A tyrosine on a helical turn near the N terminus was the most distinctive residue of the site on the target, a minor capsid protein from Enterococcus. Beside it lay strands bearing both hydrophobic and charged side chains, bordered by loops. All structures and outcomes described here were computed, and none was measured.

Target sequence: MRQTLPPKKYFPHDISYRKKTSKGSRGNSEFGEGILIENVRFDLSFKFNNTDVNSTEESPNALVSILKKYSSPLPFFDLGDQIEFQNQNYIVVAVIPLILDNADPFGFELEVV

Starting sequence of the 70-residue minibinder: MSRREKIEALLADYKKEIKELKERFVRRGLSERQALRLARFFVRFRAIEFLHRVYRVARSEVVRLFREVQ

Here is the predicted structure of the unmutated complex.
Amino acid sequence: MRQTLPPKKYFPHDISYRKKTSKGSRGNSEFGEGILIENVRFDLSFKFNNTDVNSTEESPNALVSILKKYSSPLPFFDLGDQIEFQNQNYIVVAVIPLILDNADPFGFELEVV
Amino acid sequence: MSRREKIEALLADYKKEIKELKERFVRRGLSERQALRLARFFVRFRAIEFLHRVYRVARSEVVRLFREVQ
């Protein structure tokens, strides 16, 4: 069975992607220059787990869907990298390659917080 | 059938479709985890279009309903 890719119109969003530049230094992360990645899909969702209500922290969880057919060329995605969308910053906490017909992924899902 | 009941029935159908598609991907050699993720990816996009257009379900709500179990 062959699956048809979702049409390009479902990937209307643009993001800025920044590589984390510091490795295990102080508790603060530093990021490089933003790379524009066009034609992705950014979907906010409710948090996957309840956050501790005793803290004032609130981090929306989001899912970024990226297809190589629509967004090229792509940077290497790594945990701890930063995504900016609509003036909000998110940190990559999972990189899931989408693989079906061959070993080369046709796209990626990024979970961000 | 009420609008809510129709939406719930469709969600049940989509969840069944995810399970069936995952099993097909496992038979093609994907791990259980990879197969489930891929099945959710394909079904979620079809579900987003239909539920949003026909029943006015917010797209973010569809994503939430198909959340990952890993």

The binder's second helix supplied most of the starting interface, placing Leu38, Phe41, Phe42 and Phe45 against the target, while the first and third helices touched the flanks.

Mutation of arginine 24 to glutamate, in the first helix, left predicted binding essentially unchanged. The arginine had rested against target Met1, whereas the glutamate hydrogen-bonded to that residue's backbone. One peripheral contact apparently replaced another of similar worth, and the starting design remained the parent sequence.

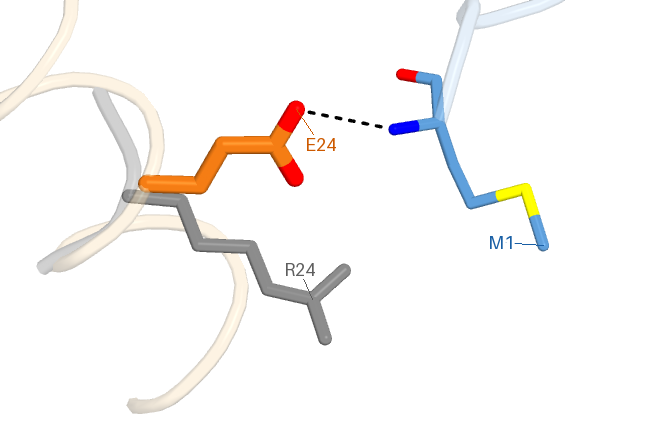
Arginine 24 to glutamate beside target Met1, with the old side chain in gray, the new in orange and the target residue in blue. Only one of the repeated predictions is pictured each time, with dashes for its possible hydrogen bonds; the description keeps to bonds found in a majority of the models.

The double mutation of phenylalanine 41 to valine and phenylalanine 45 to leucine was strongly disfavored by the calculation. Binder Phe41 had covered target Pro6, Leu67 and Leu98, and binder Phe45 had met target Pro6, Tyr10, Phe11 and Arg41. The mutant could not be placed reliably on the target. Smaller aliphatic groups probably failed to fill the space of the rings, although the two effects could not be separated.

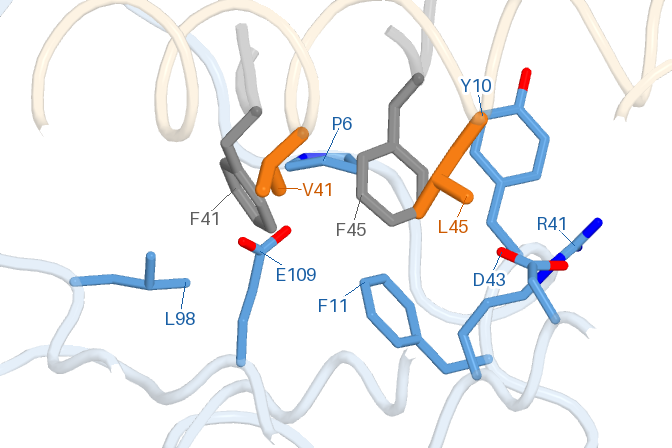
Phenylalanine 41 to valine and phenylalanine 45 to leucine, near target Pro6, Tyr10, Phe11 and Leu98.

Combining leucine 38 to valine with glutamate 49 to phenylalanine had a neutral predicted effect. Binder Leu38 had touched target Leu98, Leu100 and Phe106, of which valine reached only Phe106. At position 49, a hydrogen bond to target Tyr10 gave way to packing against it. Elsewhere, binder Gln34 gained a hydrogen bond to the backbone of target Pro97, perhaps offsetting the lost salt bridge between binder Arg37 and target Glu109. Neither mutation was retained.

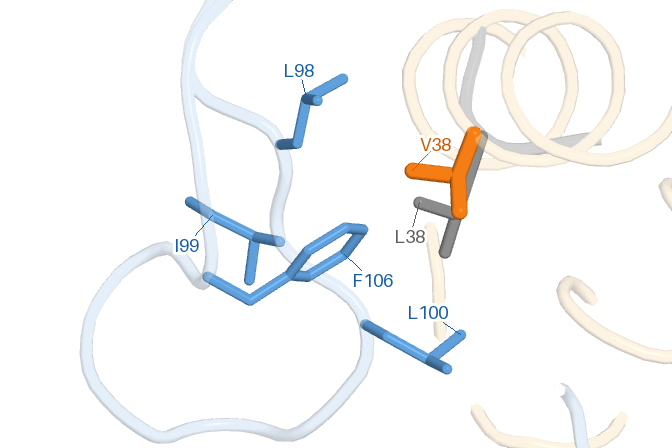
Leucine 38 to valine among target Leu98, Ile99, Leu100 and Phe106.

With arginine 28 to lysine and leucine 38 to threonine, predicted binding stayed about the same. The lysine lost the arginine's hold on target Met1. The threonine gave up the target leucines but kept Phe106 and hydrogen-bonded to the backbone of Ile99, a target residue that binder Leu30 and Gln34 now also touched. These gains may have compensated for the losses, and the parent sequence stood.

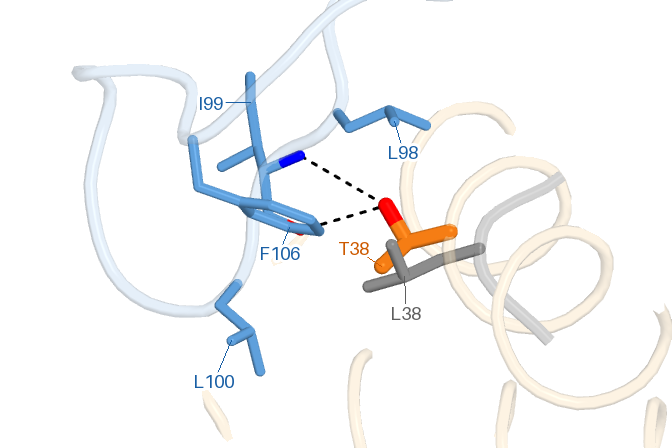
Leucine 38 to threonine, shown with target Leu98, Ile99, Leu100 and Phe106.

Mutation of arginine 33 to phenylalanine improved predicted binding. The arginine, early in the second helix, had made no persistent contact, whereas the ring lay against target Ile96. Covering this hydrophobic strand residue plausibly extended the nonpolar interface. The mutant became the parent sequence.

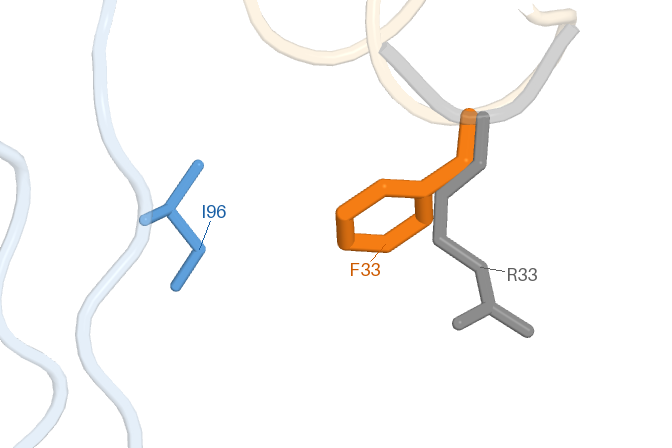
Arginine 33 to phenylalanine next to target Ile96.

For glutamate 17 to leucine together with phenylalanine 41 to leucine, the predicted effect was strongly negative. No dependable bound arrangement emerged. Binder Glu17 had no stable contact with the target, so removal of the ring from target Pro6, Leu67 and Leu98 was the likelier cause, suggesting that hydrophobicity alone was insufficient there. An effect of Leu17 on the binder's own fold could not be excluded.

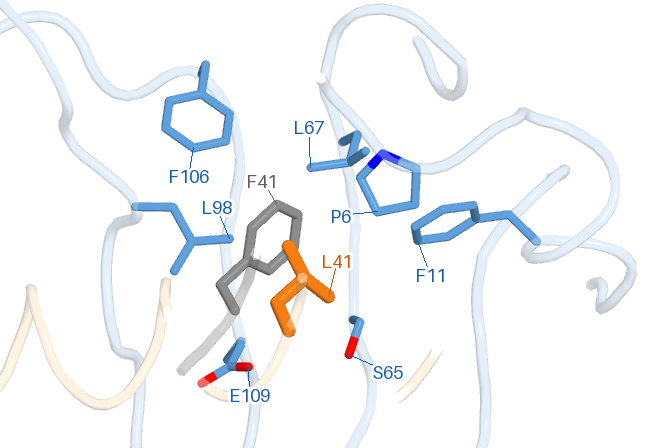
Phenylalanine 41 to leucine, with target Pro6, Leu67, Leu98 and Phe106.

The pairing of histidine 52 to aspartate with arginine 59 to proline was strongly favored by the calculation. Binder His52 had not engaged the target consistently, but the aspartate formed a salt bridge with target Lys9 and both hydrogen-bonded to and lay against target Tyr10. In the third helix, binder Arg59 had held its positive charge near target Arg41; proline removed that presumed repulsion and also leaned on the tyrosine. Binder Ile48 joined this cluster, binder Glu49 reached target Pro7, and binder Arg46 hydrogen-bonded to target Gln3. Better charge matching and fuller enclosure of the tyrosine probably both helped, though neither mutation was tested alone. Both entered the parent sequence.

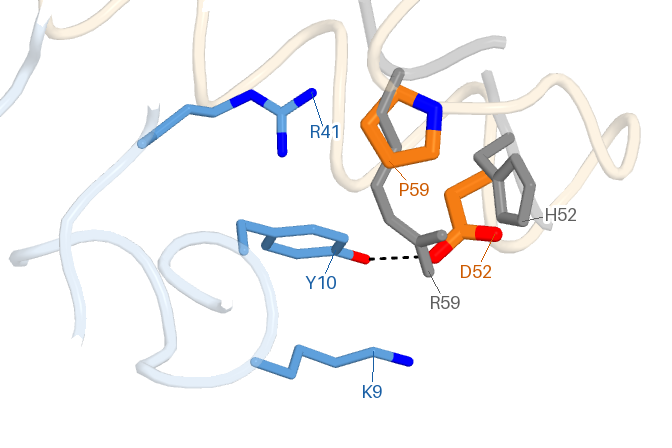
Histidine 52 to aspartate and arginine 59 to proline around target Lys9, Tyr10 and Arg41, with the old binder laid onto the new pose.

Introducing aspartate 52 to leucine and valine 63 to arginine greatly reduced predicted binding. Leucine could not keep the polar bonds to target Lys9 and Tyr10, and only grazed target Arg41. Binder Arg63 met target Leu44 and Ser45 instead of Asp43, while binder Phe33 and Ile48 lost their contacts with target Ile96 and Tyr10, respectively. Loss of the aspartate's network was a likely explanation, but the bulky arginine may have contributed.

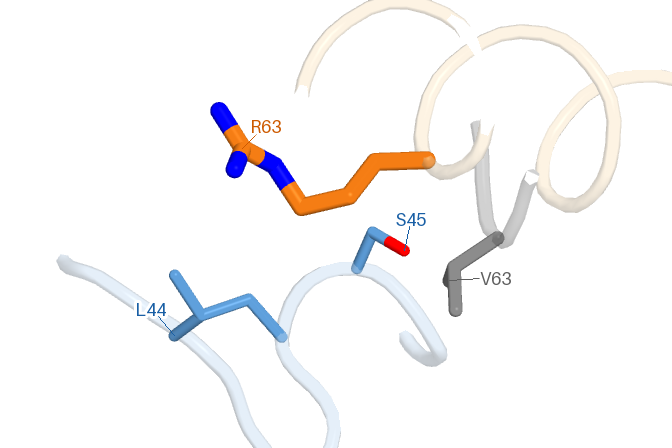
Valine 63 to arginine near target Leu44 and Ser45, with the old binder superimposed on the new pose.

The single mutation of phenylalanine 41 to glutamate had a large negative predicted effect. The binder no longer adopted a well-defined position on the target. A carboxylate facing target Pro6, Leu67 and Leu98 would have to shed water without a compensating partner, and nearby target Glu109 might repel it. This mutant isolated position 41 as sensitive in its own right.

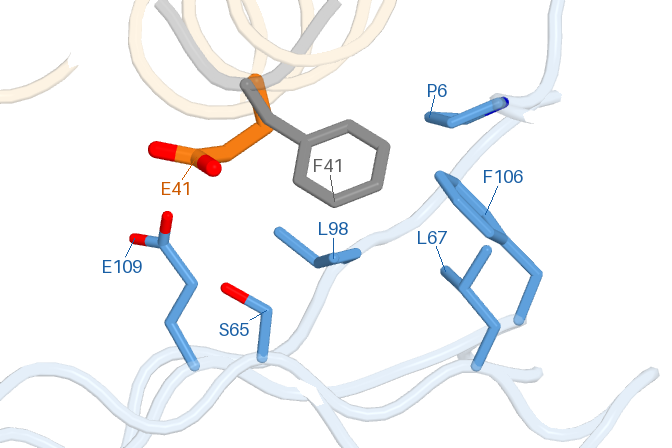
Phenylalanine 41 to glutamate amid target Pro6, Leu67, Leu98 and Glu109.

After mutation of glutamate 49 to alanine, predicted binding was practically unchanged. The glutamate had lain against target Pro7 and Tyr10, and alanine preserved only the tyrosine contact. Neither charge nor length therefore seemed necessary at this position. The parent sequence kept its glutamate.

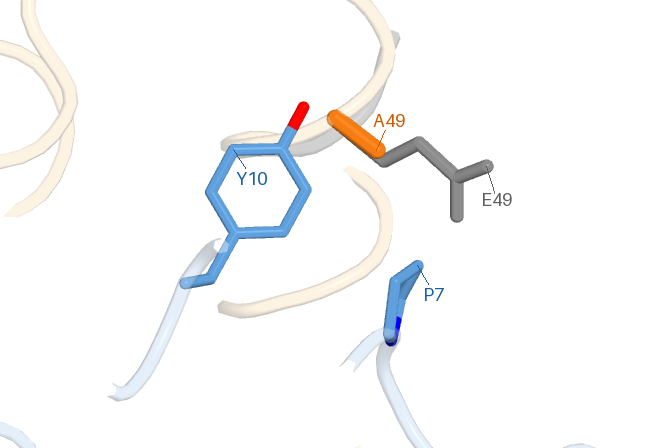
Glutamate 49 to alanine beside target Pro7 and Tyr10.

Valine 63 to methionine was neither favored nor disfavored by the calculation. The longer side chain maintained contact with target Asp43 and reached target Phe46, while binder Arg67 touched target Lys47. Extra contact along this loop evidently added little, and the mutation was not adopted.

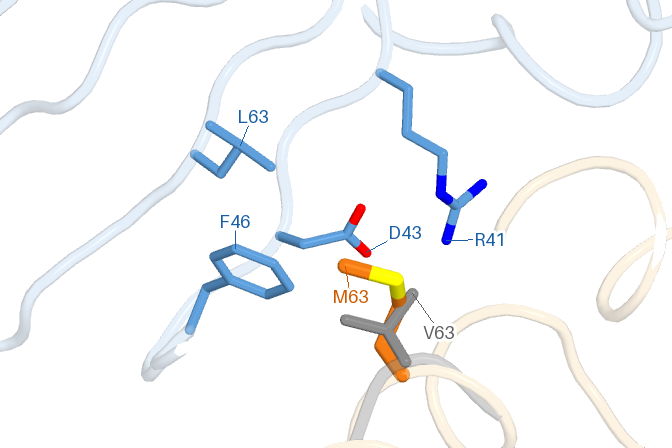
Valine 63 to methionine, with target Arg41, Asp43, Phe46 and Leu63.

A mutant carrying alanine 9 to glutamate and valine 63 to alanine roughly matched the parent sequence in predicted binding. Binder position 9 made no lasting target contact in either form, and binder Ala63 still touched target Asp43. Position 63 thus appeared to accept smaller as well as larger nonpolar groups. Neither mutation was carried forward.

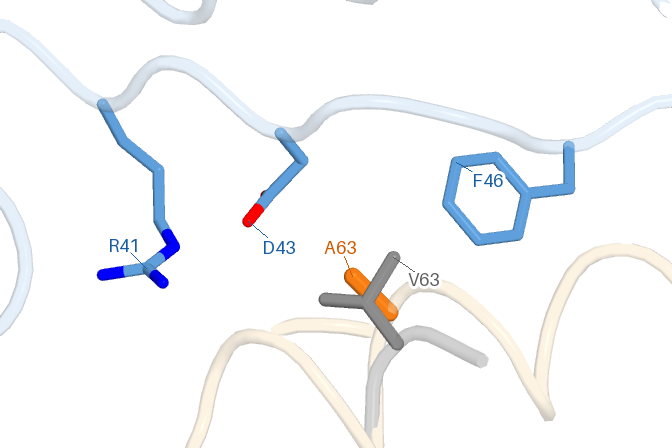
Valine 63 to alanine near target Arg41, Asp43 and Phe46.

Arginine 24 to glutamate, now accompanied by the reversion of phenylalanine 33 to arginine, produced no appreciable change in predicted binding. Binder Glu24 again hydrogen-bonded to the backbone of target Met1, which the arginine had only brushed, while the reversion removed the ring from target Ile96. Either the hydrogen bond made up for that loss or the ring mattered less in this background; the contacts did not settle which. The parent sequence retained Arg24 and Phe33.

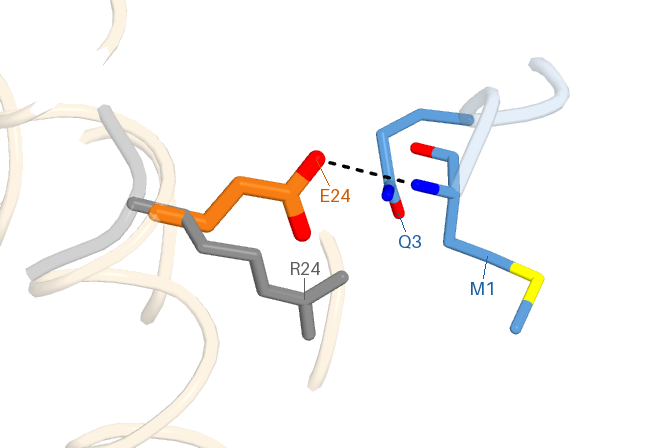
Arginine 24 to glutamate, shown with target Met1 and Gln3.

When phenylalanine 45 to serine was combined with glutamate 49 to isoleucine, predicted binding was reduced. The ring had spanned target Pro6, Tyr10, Phe11, Arg41 and Ser65, whereas serine reached only Pro6. The isoleucine kept target Pro7 and Tyr10 and added Pro6. Because position 49 had tolerated other side chains, loss of the ring was the more probable cause.

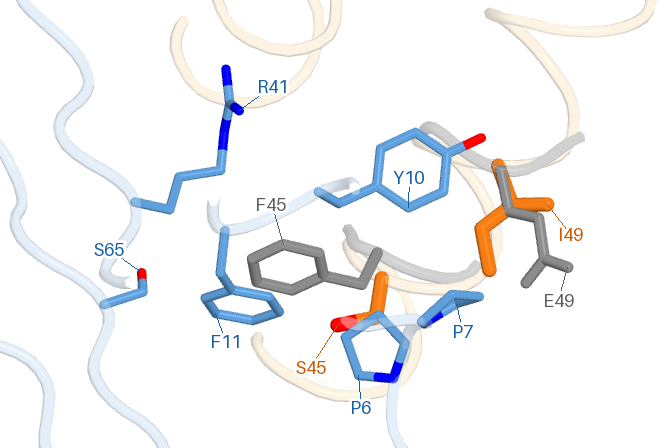
Phenylalanine 45 to serine and glutamate 49 to isoleucine, facing target Pro6, Pro7, Tyr10 and Phe11.

Leucine 38 to phenylalanine, paired with valine 63 to alanine, was disfavored by the calculation. The new ring touched target Leu100 and Phe106 but not Leu98, and the alanine met target Phe46 rather than Asp43. Binder Arg28 also lost its salt bridge to target Asp101, and binder Arg46 its hydrogen bond to target Gln3. Since alanine at position 63 had been tolerated earlier, excess bulk at position 38 may have disturbed the fit.

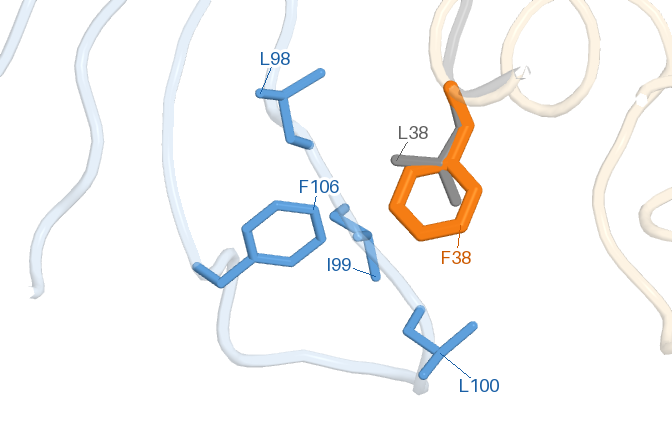
Leucine 38 to phenylalanine among target Leu98, Ile99, Leu100 and Phe106.

Glutamine 34 to glycine with phenylalanine 42 to serine had a negative predicted effect. Binder Gln34 had only skimmed target Ile99, but binder Phe42 had rested on target Gln3 and Phe106. Neither replacement held a contact, and target Gln3 also parted from binder Leu21, Phe25 and Arg46. The missing ring plausibly loosened this region, although glycine could also have destabilized the helix.

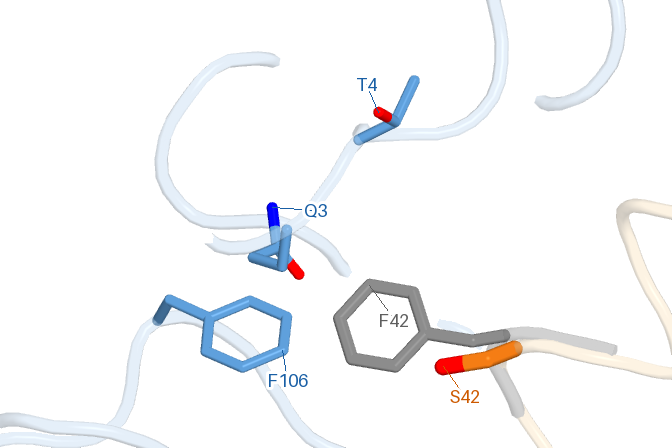
Phenylalanine 42 to serine near target Gln3, Thr4 and Phe106.

The best design overall therefore carried arginine 33 to phenylalanine, histidine 52 to aspartate and arginine 59 to proline. Its predicted binding was greatly improved over the start, and its interface was modelled with confidence.

Final sequence: MSRREKIEALLADYKKEIKELKERFVRRGLSEFQALRLARFFVRFRAIEFLDRVYRVAPSEVVRLFREVQ

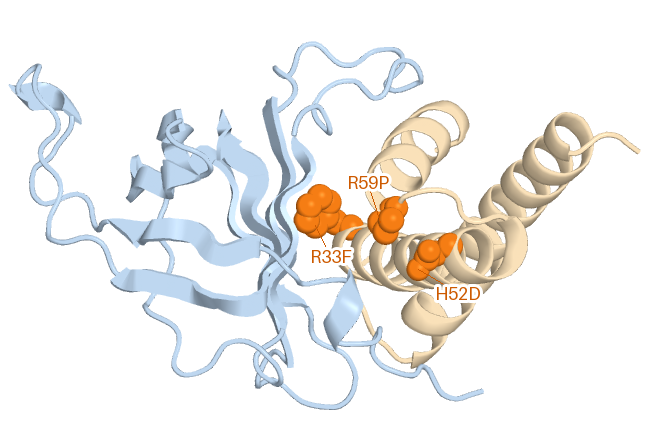
The final complex, with the target in pale blue, the binder in pale orange and the side chains that differ from the start as orange spheres.

Taken together, the predictions favored a binder helix with aromatic residues at positions 41, 42 and 45, covering the target surface from Pro6 and Tyr10 to Leu98 and Phe106. The evidence was firmest for binder Phe41, since the other two rings were changed only in double mutants. Around target Tyr10, the favored combination was aspartate at position 52, paired with target Lys9, and proline at position 59, in place of a positive charge near target Arg41. Phenylalanine at position 33, over target Ile96, offered a less certain benefit. Binder Arg37 and Arg44 formed salt bridges with target glutamates but were never varied.

Position 38 accommodated leucine or the smaller valine and threonine, while positions 24 and 49 were permissive and position 63 accepted nonpolar groups of several sizes. The calculations argued against shrinking the central rings or placing an acid at position 41 and, on the evidence of double mutants, against an aromatic at position 38 or leucine at position 52 combined with arginine at position 63.